Side-chain requirements of a minibinder against a Eubacteriales 5'-nucleotidase

An alanine, offering no more than a methyl group, lay at the heart of the chosen site on the 5'-nucleotidase from Eubacteriales. Around it were the rest of its helix, the loop that followed and a second helix bearing aromatic and charged side chains. An 89-residue minibinder faced this surface with two helices of its own. All structures were computed, and each effect on binding was judged from a prediction of the interface, with nothing measured.

Target sequence: MKKLVIFGFDGTLADTAPGILYCFNTTAVAMGYEPVEHSALYGVIGTPLEYGFKTLFNMSDDEIEYAVKNYSKLYSQKGKEMFTVYDGIYDALRELKKSGFKLAIATQKHRMFTTDMLENYDAADVFDAVCATDVGTNLTKSHLLLQACEQTGVSVEESVLVGDGTIEANGAEEIGMDFLAVLYGWGFRTKEETEKYKCSGIVAAPAEIVPRVLAL

Starting binder: GRSETLTFRKDSEEDLEAFLLEVMGAVEEAAEELGMSEREARKKMLKVGFAIFDLLDDDDDDVATATITVTDDDDDDDESYTFTITLRR

Predicted structure:
């Protein structure tokens, strides 16, 4: 029986693509690259920035080091404010809380940005733990998931991760945590894409989160 | 040579990405008109990018300005383009 539901942020709790695209393209254009279209972000949102710059623009390692610094500056100045909340996600979060679940966020986004975004997130009060990376560290998804378990006092076996991408799937598998793959974000878009990964179920829309969690 | 001033207003609704595209397009066009190689043109575009991000770091000034000159090092006819990049609060 599950007691803790852990969420990824980008592509799961919020559509953060507008801010991420702004930061990638503004950085890339300042470095002489052509901007990419919104659709190029599939499979990139929620991954490390270095992977994104390599994948989207084929930058060299030296260029990527510089690009990441400028991306972070732009994100801090403006990008962190450029997101929308998926329809139905607030209702799902409140229903889980009313049902007695503990709720947590596990994100590779820096803590300060996560905290700032949550100030404008209407359901922010439902989260019992917010696990994010810190300046100077790049915590793995599995590390953040273990932190969420520790902070809430709930075991890995009694926990489930809800996330949209391969980073989440791999992180959950590494520690033996159940994983629900959402198809409405920026990672997985079809059930077929999830079949290479160990998933405990799929979620096609935020309204399906609660019934899927209860069925575990 | 020729000169051009390009201005971005930080406190307006202006889009920094669009401004950068305008600047980089102008630099690339100047490099092409001067007959510069693709490699040399890219070097100039990187210098422009560095200059613009340096200006963005200067939050204390109402106006910050950088001047970038595009010229072909192998050309002795003294053709050049000068870009004045201004960031304004």
């Amino acid at each position: 029986m599950k007691k803790l539901v852990i969420f990824g942020f980008d592509g799961t709790l919020a559509d953060t693509a507008p801010g991420i695209l702004y930061c990638f393209n503004t950085t890339a254009v300042a470095m002489g690259y052509e901007p990419v279209e919104h659709s190029a972000l599939y499979g990139v949102i929620g991954t490390p920035l270095e992977y994104g710059f390599k994948t989207l623009f084929n930058m060299s390692d030296d260029e990527i080091e510089y690009a990441v610094k400028n991306y972070s500056k732009l994100y801090s100045q403006k990008g962190k404010e450029m997101f929308t909340v998926y329809d139905g996600i607030y209702d799902a979060l409140r229903e889980l809380k009313k049902s007695g679940f503990k709720l947590a966020i596990a994100t590779q986004k820096h803590r300060m940005f996560t905290t700032d975004m949550l100030e404008n997130y209407d359901a922010a009060d439902v989260f019992d733990a917010v696990c994010a990376t810190d300046v100077g560290t790049n915590l793995t998804k599995s590390h953040l998931l273990l932190q969420a378990c520790e902070q809430t006092g709930v075991s890995v076996e009694e926990s489930v991760l809800v996330g949209d991408g391969t980073i989440e799937a791999n992180g959950a598998e590494e520690i033996g945590m159940d994983f629900l793959a959402v198809l409405y974000g920026w990672g997985f878009r079809t059930k077929e894409e999830t079949e290479k990964y160990k998933c405990s179920g799929i979620v096609a829309a935020p309204a399906e989160i609660v019934p899927r969690v209860l069925a575990l | 040579g020729r000169s051009e001033t390009l201005t971005f207003r930080k406190d307006s609704e202006e889009d920094l990405e669009a401004f950068l595209l305008e600047v980089m397009g102008a630099v690339e066009e100047a490099a092409e008109e001067l007959g510069m190689s693709e490699r040399e043109a890219r070097k100039k575009m990187l210098k422009v990018g560095f200059a613009i991000f340096d200006l963005l770091d200067d939050d204390d000034d109402d106006v910050a300005t950088a001047t970038i000159t595009v010229t072909d090092d192998d050309d002795d006819d003294d053709e050049s383009y000068t870009f004045t990049i201004t960031l304004r609060r």

The alanine was the target's A30. Initially, the binder's first helix laid L16, E17, L20, L21 and M24 along a stretch of the target comprising T26, V29, A30 and P35. Its second helix reached from the target's Y33 and M31 across to Y66, N70, K73 and L74, with salt bridges from binder R42 to target E63 and from binder D57 to target K73. Each variant was made from the working design, the best so far, and compared with it. Mutations always refer to the binder.

The first variant, M24->A, shortened a methionine in the first helix that rested on the target's V29 and A30. Our model suggested that the mutation hindered recognition of the target, and it was set aside. No reliable bound arrangement emerged. Alanine probably lacked the reach to cover this nonpolar patch.

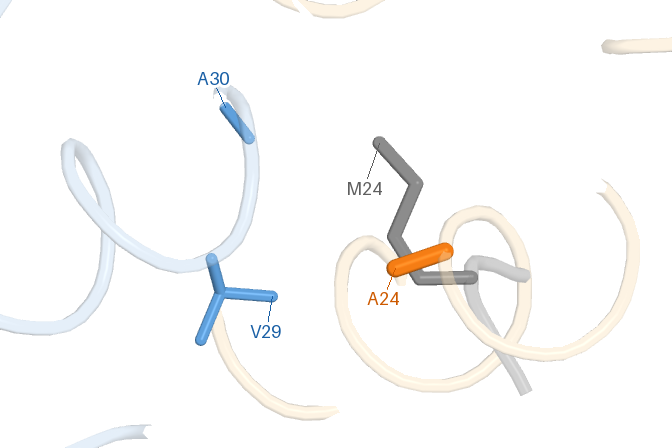
M24->A is shown beside target V29 and A30, with the old side chain in gray, the new one in orange and target residues in blue. Throughout, dashed lines are the polar contacts of just the one model drawn; the text goes by what most predictions agree on, which may be fewer bonds.

In L21->W/G49->R/F53->L, the original leucine had touched the target's V29 and P35, the glycine had grazed A30 and Y66, and the phenylalanine had lain against A30, N70 and L74. Against the working design, this variant lost on predicted affinity. Its placement on the target was uncertain. Tryptophan or arginine may have crowded the interface, but the three effects could not be separated.

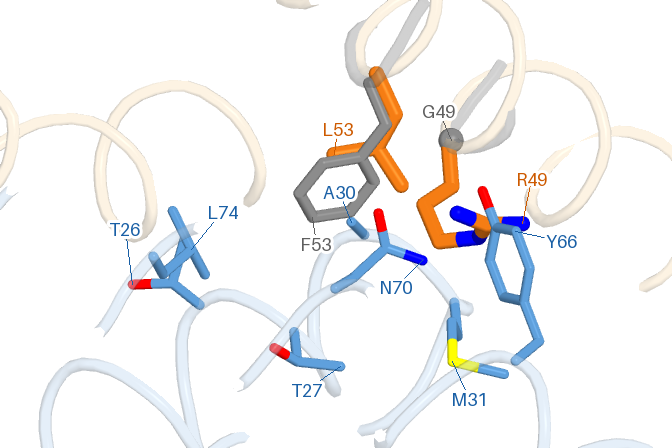
F53->L and G49->R are laid onto the earlier design's pose near target A30, Y66, N70 and L74.

F53->W enlarged the ring that met the target's A30, N70 and L74. The substitution was predicted to reduce affinity and was not kept. The complex could not be modelled with confidence, perhaps because the double ring of tryptophan was too bulky to lie between the target's helices.

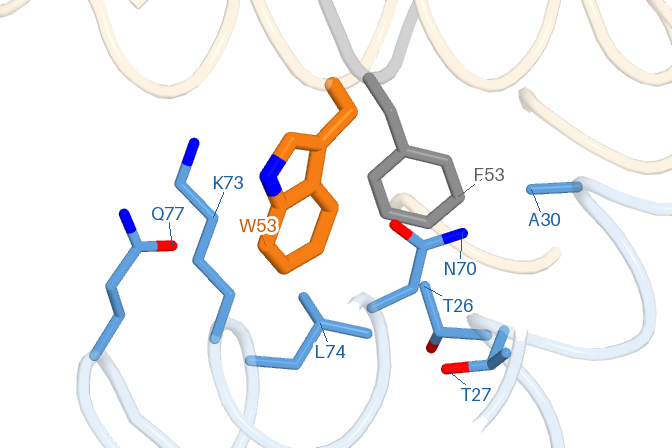
F53->W is shown with target A30, N70 and L74.

E17->L replaced a first-helix glutamate that leaned on the target's T26. Scored against the target, the variant gave a predicted gain in affinity and became the working design. Leucine retained T26 and added N25 and V29, while the binder's R42 lost its hydrogen bond and packing with Y33 and its salt bridge to E63. Covering the methyl groups of threonine and valine with a hydrocarbon side chain, with no charge to strip of water, apparently outweighed those losses.

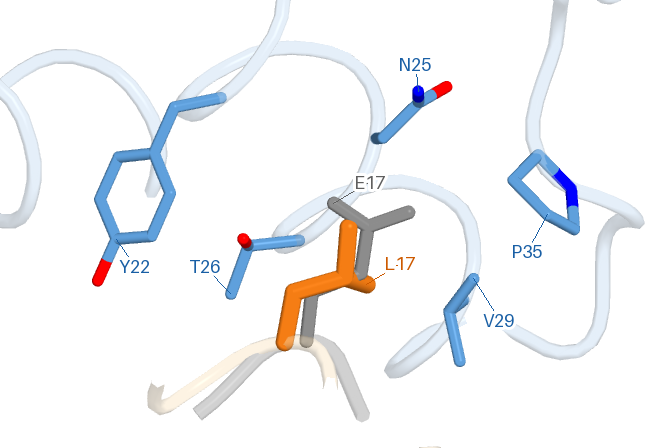
E17->L is shown with target N25, T26 and V29.

G49->K put a long, charged side chain on the second helix, where glycine had only brushed the target's A30. The expected effect on affinity was strongly detrimental, and glycine stayed. No dependable pose was found. The slightness of the earlier contact had probably reflected a residue with no side chain in a close-fitting spot, which left little room for lysine.

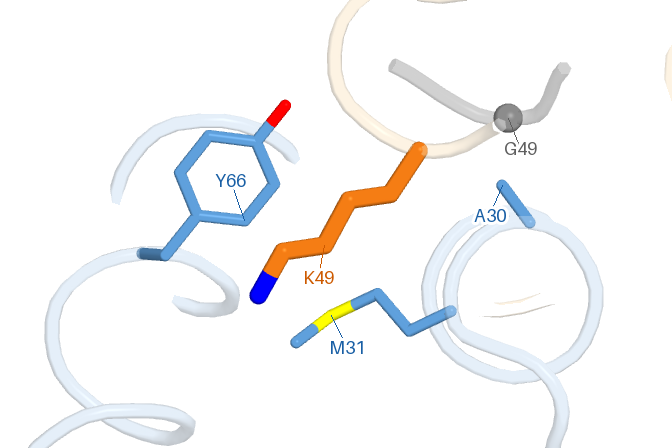
G49->K is shown with target A30, M31 and Y66.

D15->E lengthened a loop aspartate that lay just within reach of the target's Y22. Our model suggested that this weakened recognition, so it was discarded. The glutamate made only a glancing contact with target K78. The binder's L17 lost T26, and its F53 exchanged T27 for T26. A small shift of the binder may have been responsible, although the contacts gave no clear explanation.

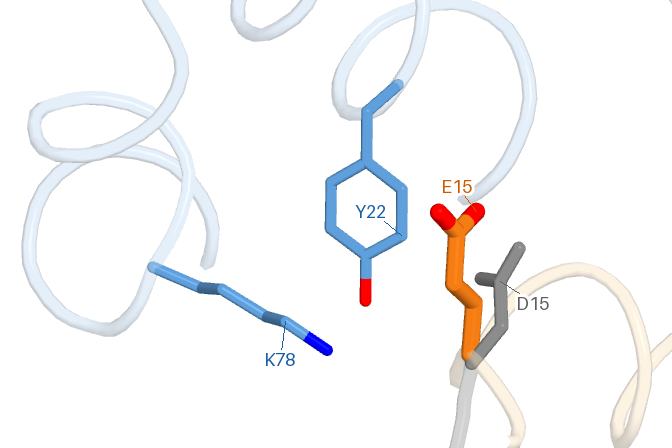
D15->E is shown with target Y22 and K78.

L17->T/G49->V/F53->S altered both helices. The leucine had covered the target's N25, T26 and V29, the glycine had skimmed A30, and the phenylalanine had met T27, A30, N70 and L74. The variant lost heavily to the working design on predicted affinity and had no convincing bound pose. Two hydrophobic side chains had become small and polar while a branched one entered near A30, and any of these could have contributed.

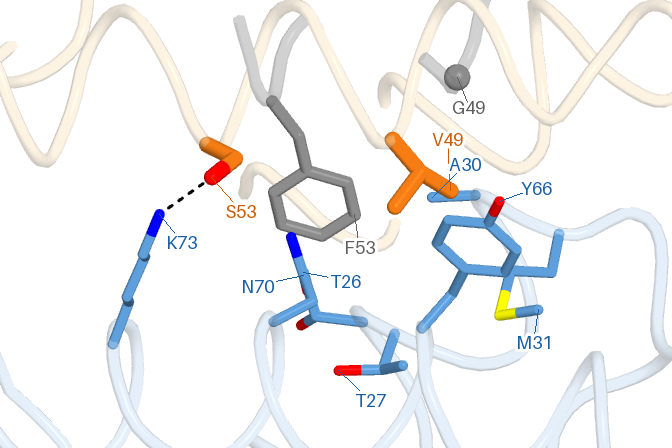
F53->S and G49->V are shown with target T27, A30, Y66 and N70.

L17->N changed only the leucine lying across the target's N25, T26 and V29. The substitution was predicted to reduce affinity sharply and was dropped. The binder no longer had a well-defined position. Asparagine is close to leucine in size, so the likely cause was a polar amide on a patch better suited to hydrocarbon.

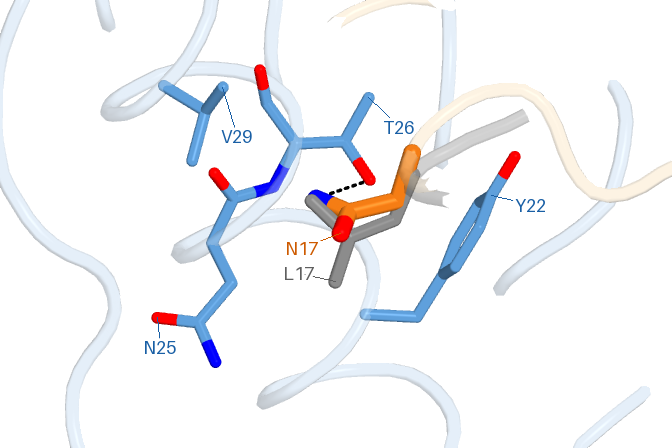
L17->N is shown with target N25, T26 and V29.

L17->K gave the same position, over the target's N25, T26 and V29, a positive charge. Scored against the target, it showed a large computed loss in affinity, and leucine was retained. Again the pose was unresolved. The flexible stem of lysine was presumably a poor stand-in for compact leucine, and its charge suited the patch no better than the original glutamate's had.

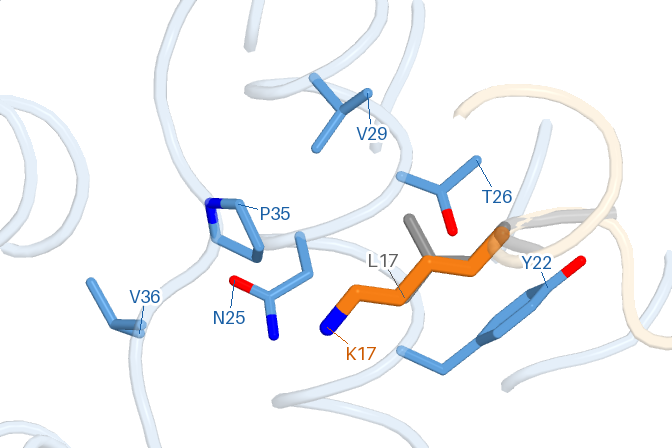
L17->K is laid onto the earlier design's pose near target N25, T26 and V29.

F53->L, this time alone, removed the ring that contacted the target's T27, A30, N70 and L74. The expected effect on affinity was beneficial, and the mutation joined L17 in the working design. Leucine packed against A30, Y66 and N70 and formed a backbone hydrogen bond with K73. The binder's L16 gained Y22, while its L56 reached L74 and made a backbone hydrogen bond with Q77. A smaller hydrophobic group seemed to let the helix settle more closely. The earlier loss with L21->W/G49->R/F53->L thus probably arose from the accompanying mutations, though that background also lacked L17.

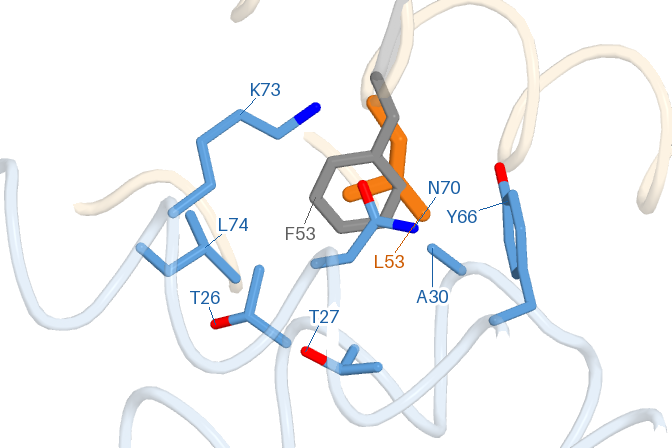
F53->L is shown with target A30, Y66, N70 and K73.

In L16->M/L17->K/R42->Q, L16 had touched the target's Y22 and T26, L17 had touched N25 and V29, and R42 had rested on G32 and hydrogen-bonded to its backbone. Our model suggested that the combination severely hindered recognition, and it was rejected. No trustworthy complex was obtained. L17->K had been very unfavorable alone and may have sufficed here, leaving the other two mutations unjudged.

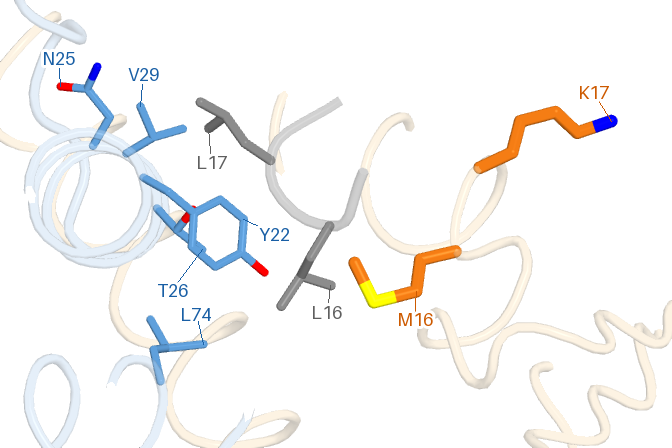
L17->K and L16->M are laid onto the earlier design's pose near target Y22, N25, T26 and V29.

D15->S/L46->S/T71->G combined changes to the aspartate grazing the target's Y22, a second-helix leucine packed against M31, and a loop threonine with no lasting target contact. Against the working design, it lost on predicted affinity. Neither new loop residue engaged the target, and S46 only skimmed A30 and M31. The binder's L20 lost V29 and A30 and its M24 lost A30, although L21 gained P35 and F50 gained M31. Weaker cover of M31 by serine was a plausible cause, but was not tested separately.

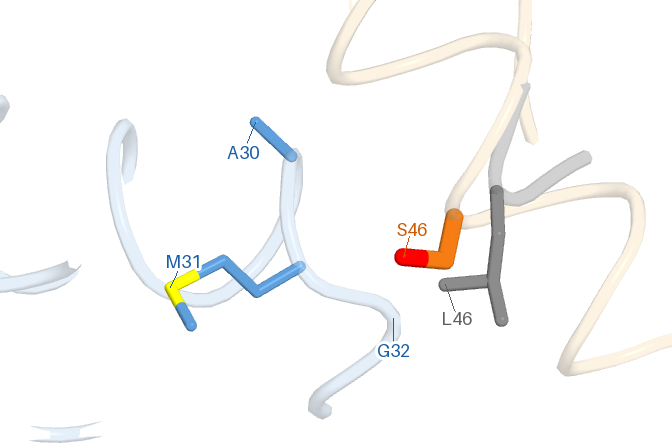
L46->S is shown with target A30, M31 and G32.

L17->N was then made in the design carrying L53, where L17 contacted the target's N25 and V29. The substitution was predicted to lower affinity greatly and was not adopted. Once more there was no credible pose, suggesting that the better fit of the second helix could not compensate for an amide here.

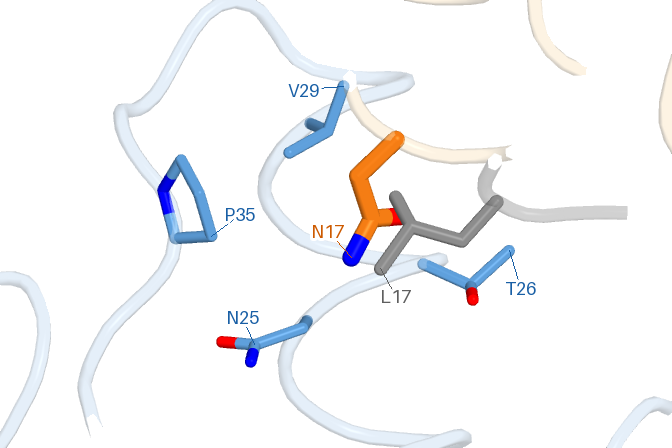
L17->N is shown with target N25, T26, V29 and P35.

L53->K replaced the leucine that packed against the target's A30, Y66 and N70 and hydrogen-bonded through backbone to K73. Scored against the target, the variant showed a predicted loss in affinity, so leucine remained. Lysine kept only Y66. Elsewhere, the binder's L17 gained Y22, L21 gained P35 and R42 formed a salt bridge with E34, but L16, L20 and M24 lost Y22, V29 and A30, respectively. A charged side chain probably sat poorly over A30, particularly with the target's K73 nearby.

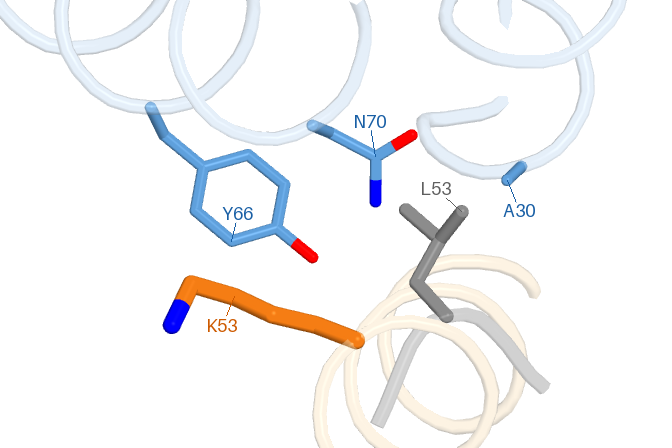
L53->K is shown with target A30, Y66 and N70.

F50->A trimmed a second-helix phenylalanine that lay against the target's Y66. The computed effect on affinity was beneficial, and the mutation was carried forward. Alanine made only faint contact with A30 and Y66, and no new packing appeared elsewhere, so the contacts did not explain the gain. The ring may have been more of an obstruction than an anchor.

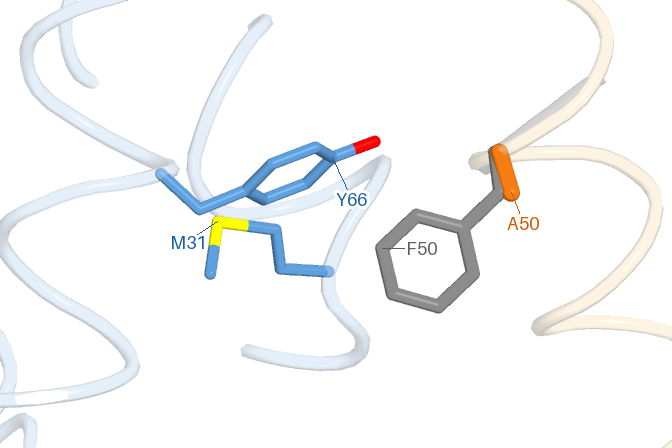
F50->A is shown with target M31 and Y66.

R2->K/M24->K/E28->D changed the methionine on the target's V29 and A30, along with a strand arginine and a first-helix glutamate that had no stable target contacts. Our model suggested that the combination enhanced recognition, and it became the working design. K24 packed along V29, G32 and Y33 and formed a salt bridge with E34. K2 stayed clear of the target, whereas D28 lay near the like charge of E34. The binder's L21 gained P35, and R42 packed on G32 and Y33 but lost its hydrogen bond to the G32 backbone; L16 lost Y22 and L20 lost V29. Lysine plausibly supplied the reach that alanine had lacked, plus a complementary charge, but no variant isolated its contribution.

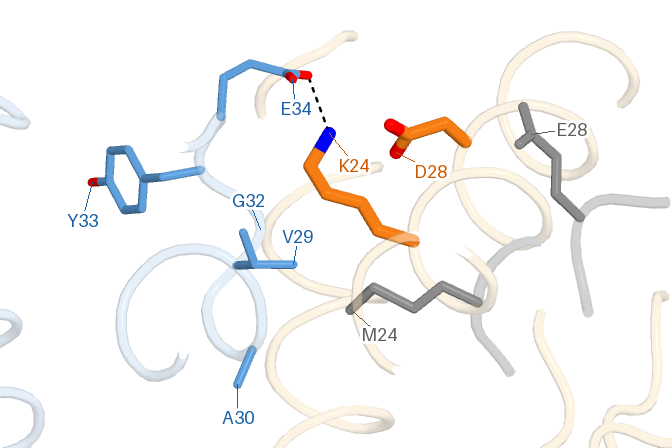
M24->K and E28->D are shown with target V29, G32, Y33 and E34.

The best design overall therefore carried R2->K/E17->L/M24->K/E28->D/F50->A/F53->L. Its predicted affinity was far above that of the starting binder, and its interface was modelled with confidence.

Final binder: GKSETLTFRKDSEEDLLAFLLEVKGAVDEAAEELGMSEREARKKMLKVGAAILDLLDDDDDDVATATITVTDDDDDDDESYTFTITLRR

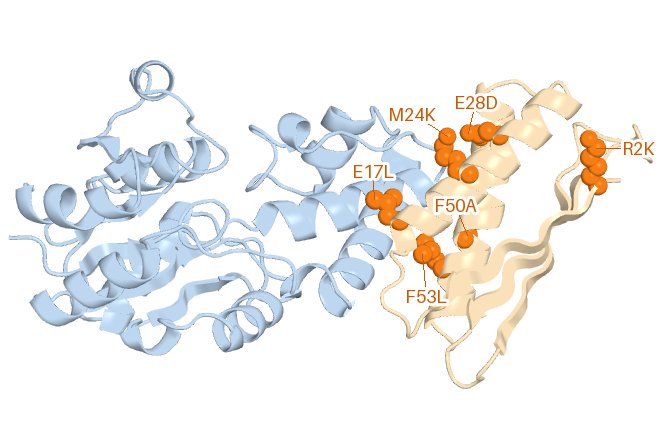
The final complex is shown with the target in pale blue, the binder in pale orange and the side chains that differ from the start as orange spheres.

Taken together, the predictions favored moderately sized hydrophobic side chains around the target's V29 and A30. Binder position 17 was best served by leucine over N25 and V29, and position 53 by leucine over A30 and N70, in preference to an aromatic ring or lysine. The binder's L16, L20, L21, M45 and L46 completed the cover of T26, V29, A30, M31, G32, P35 and Y66. Position 24 appeared to need a long side chain, with lysine able to reach E34, while positions 49 and 50 did best as glycine and alanine. Charge pairing lay at the edges, from binder K24 to target E34 and from binder D57 to target K73, although the latter pair was never varied. The predictions argued against polar or charged residues at 17, added bulk or positive charge at 49 and 53, and shortening 24 or, less certainly, 46.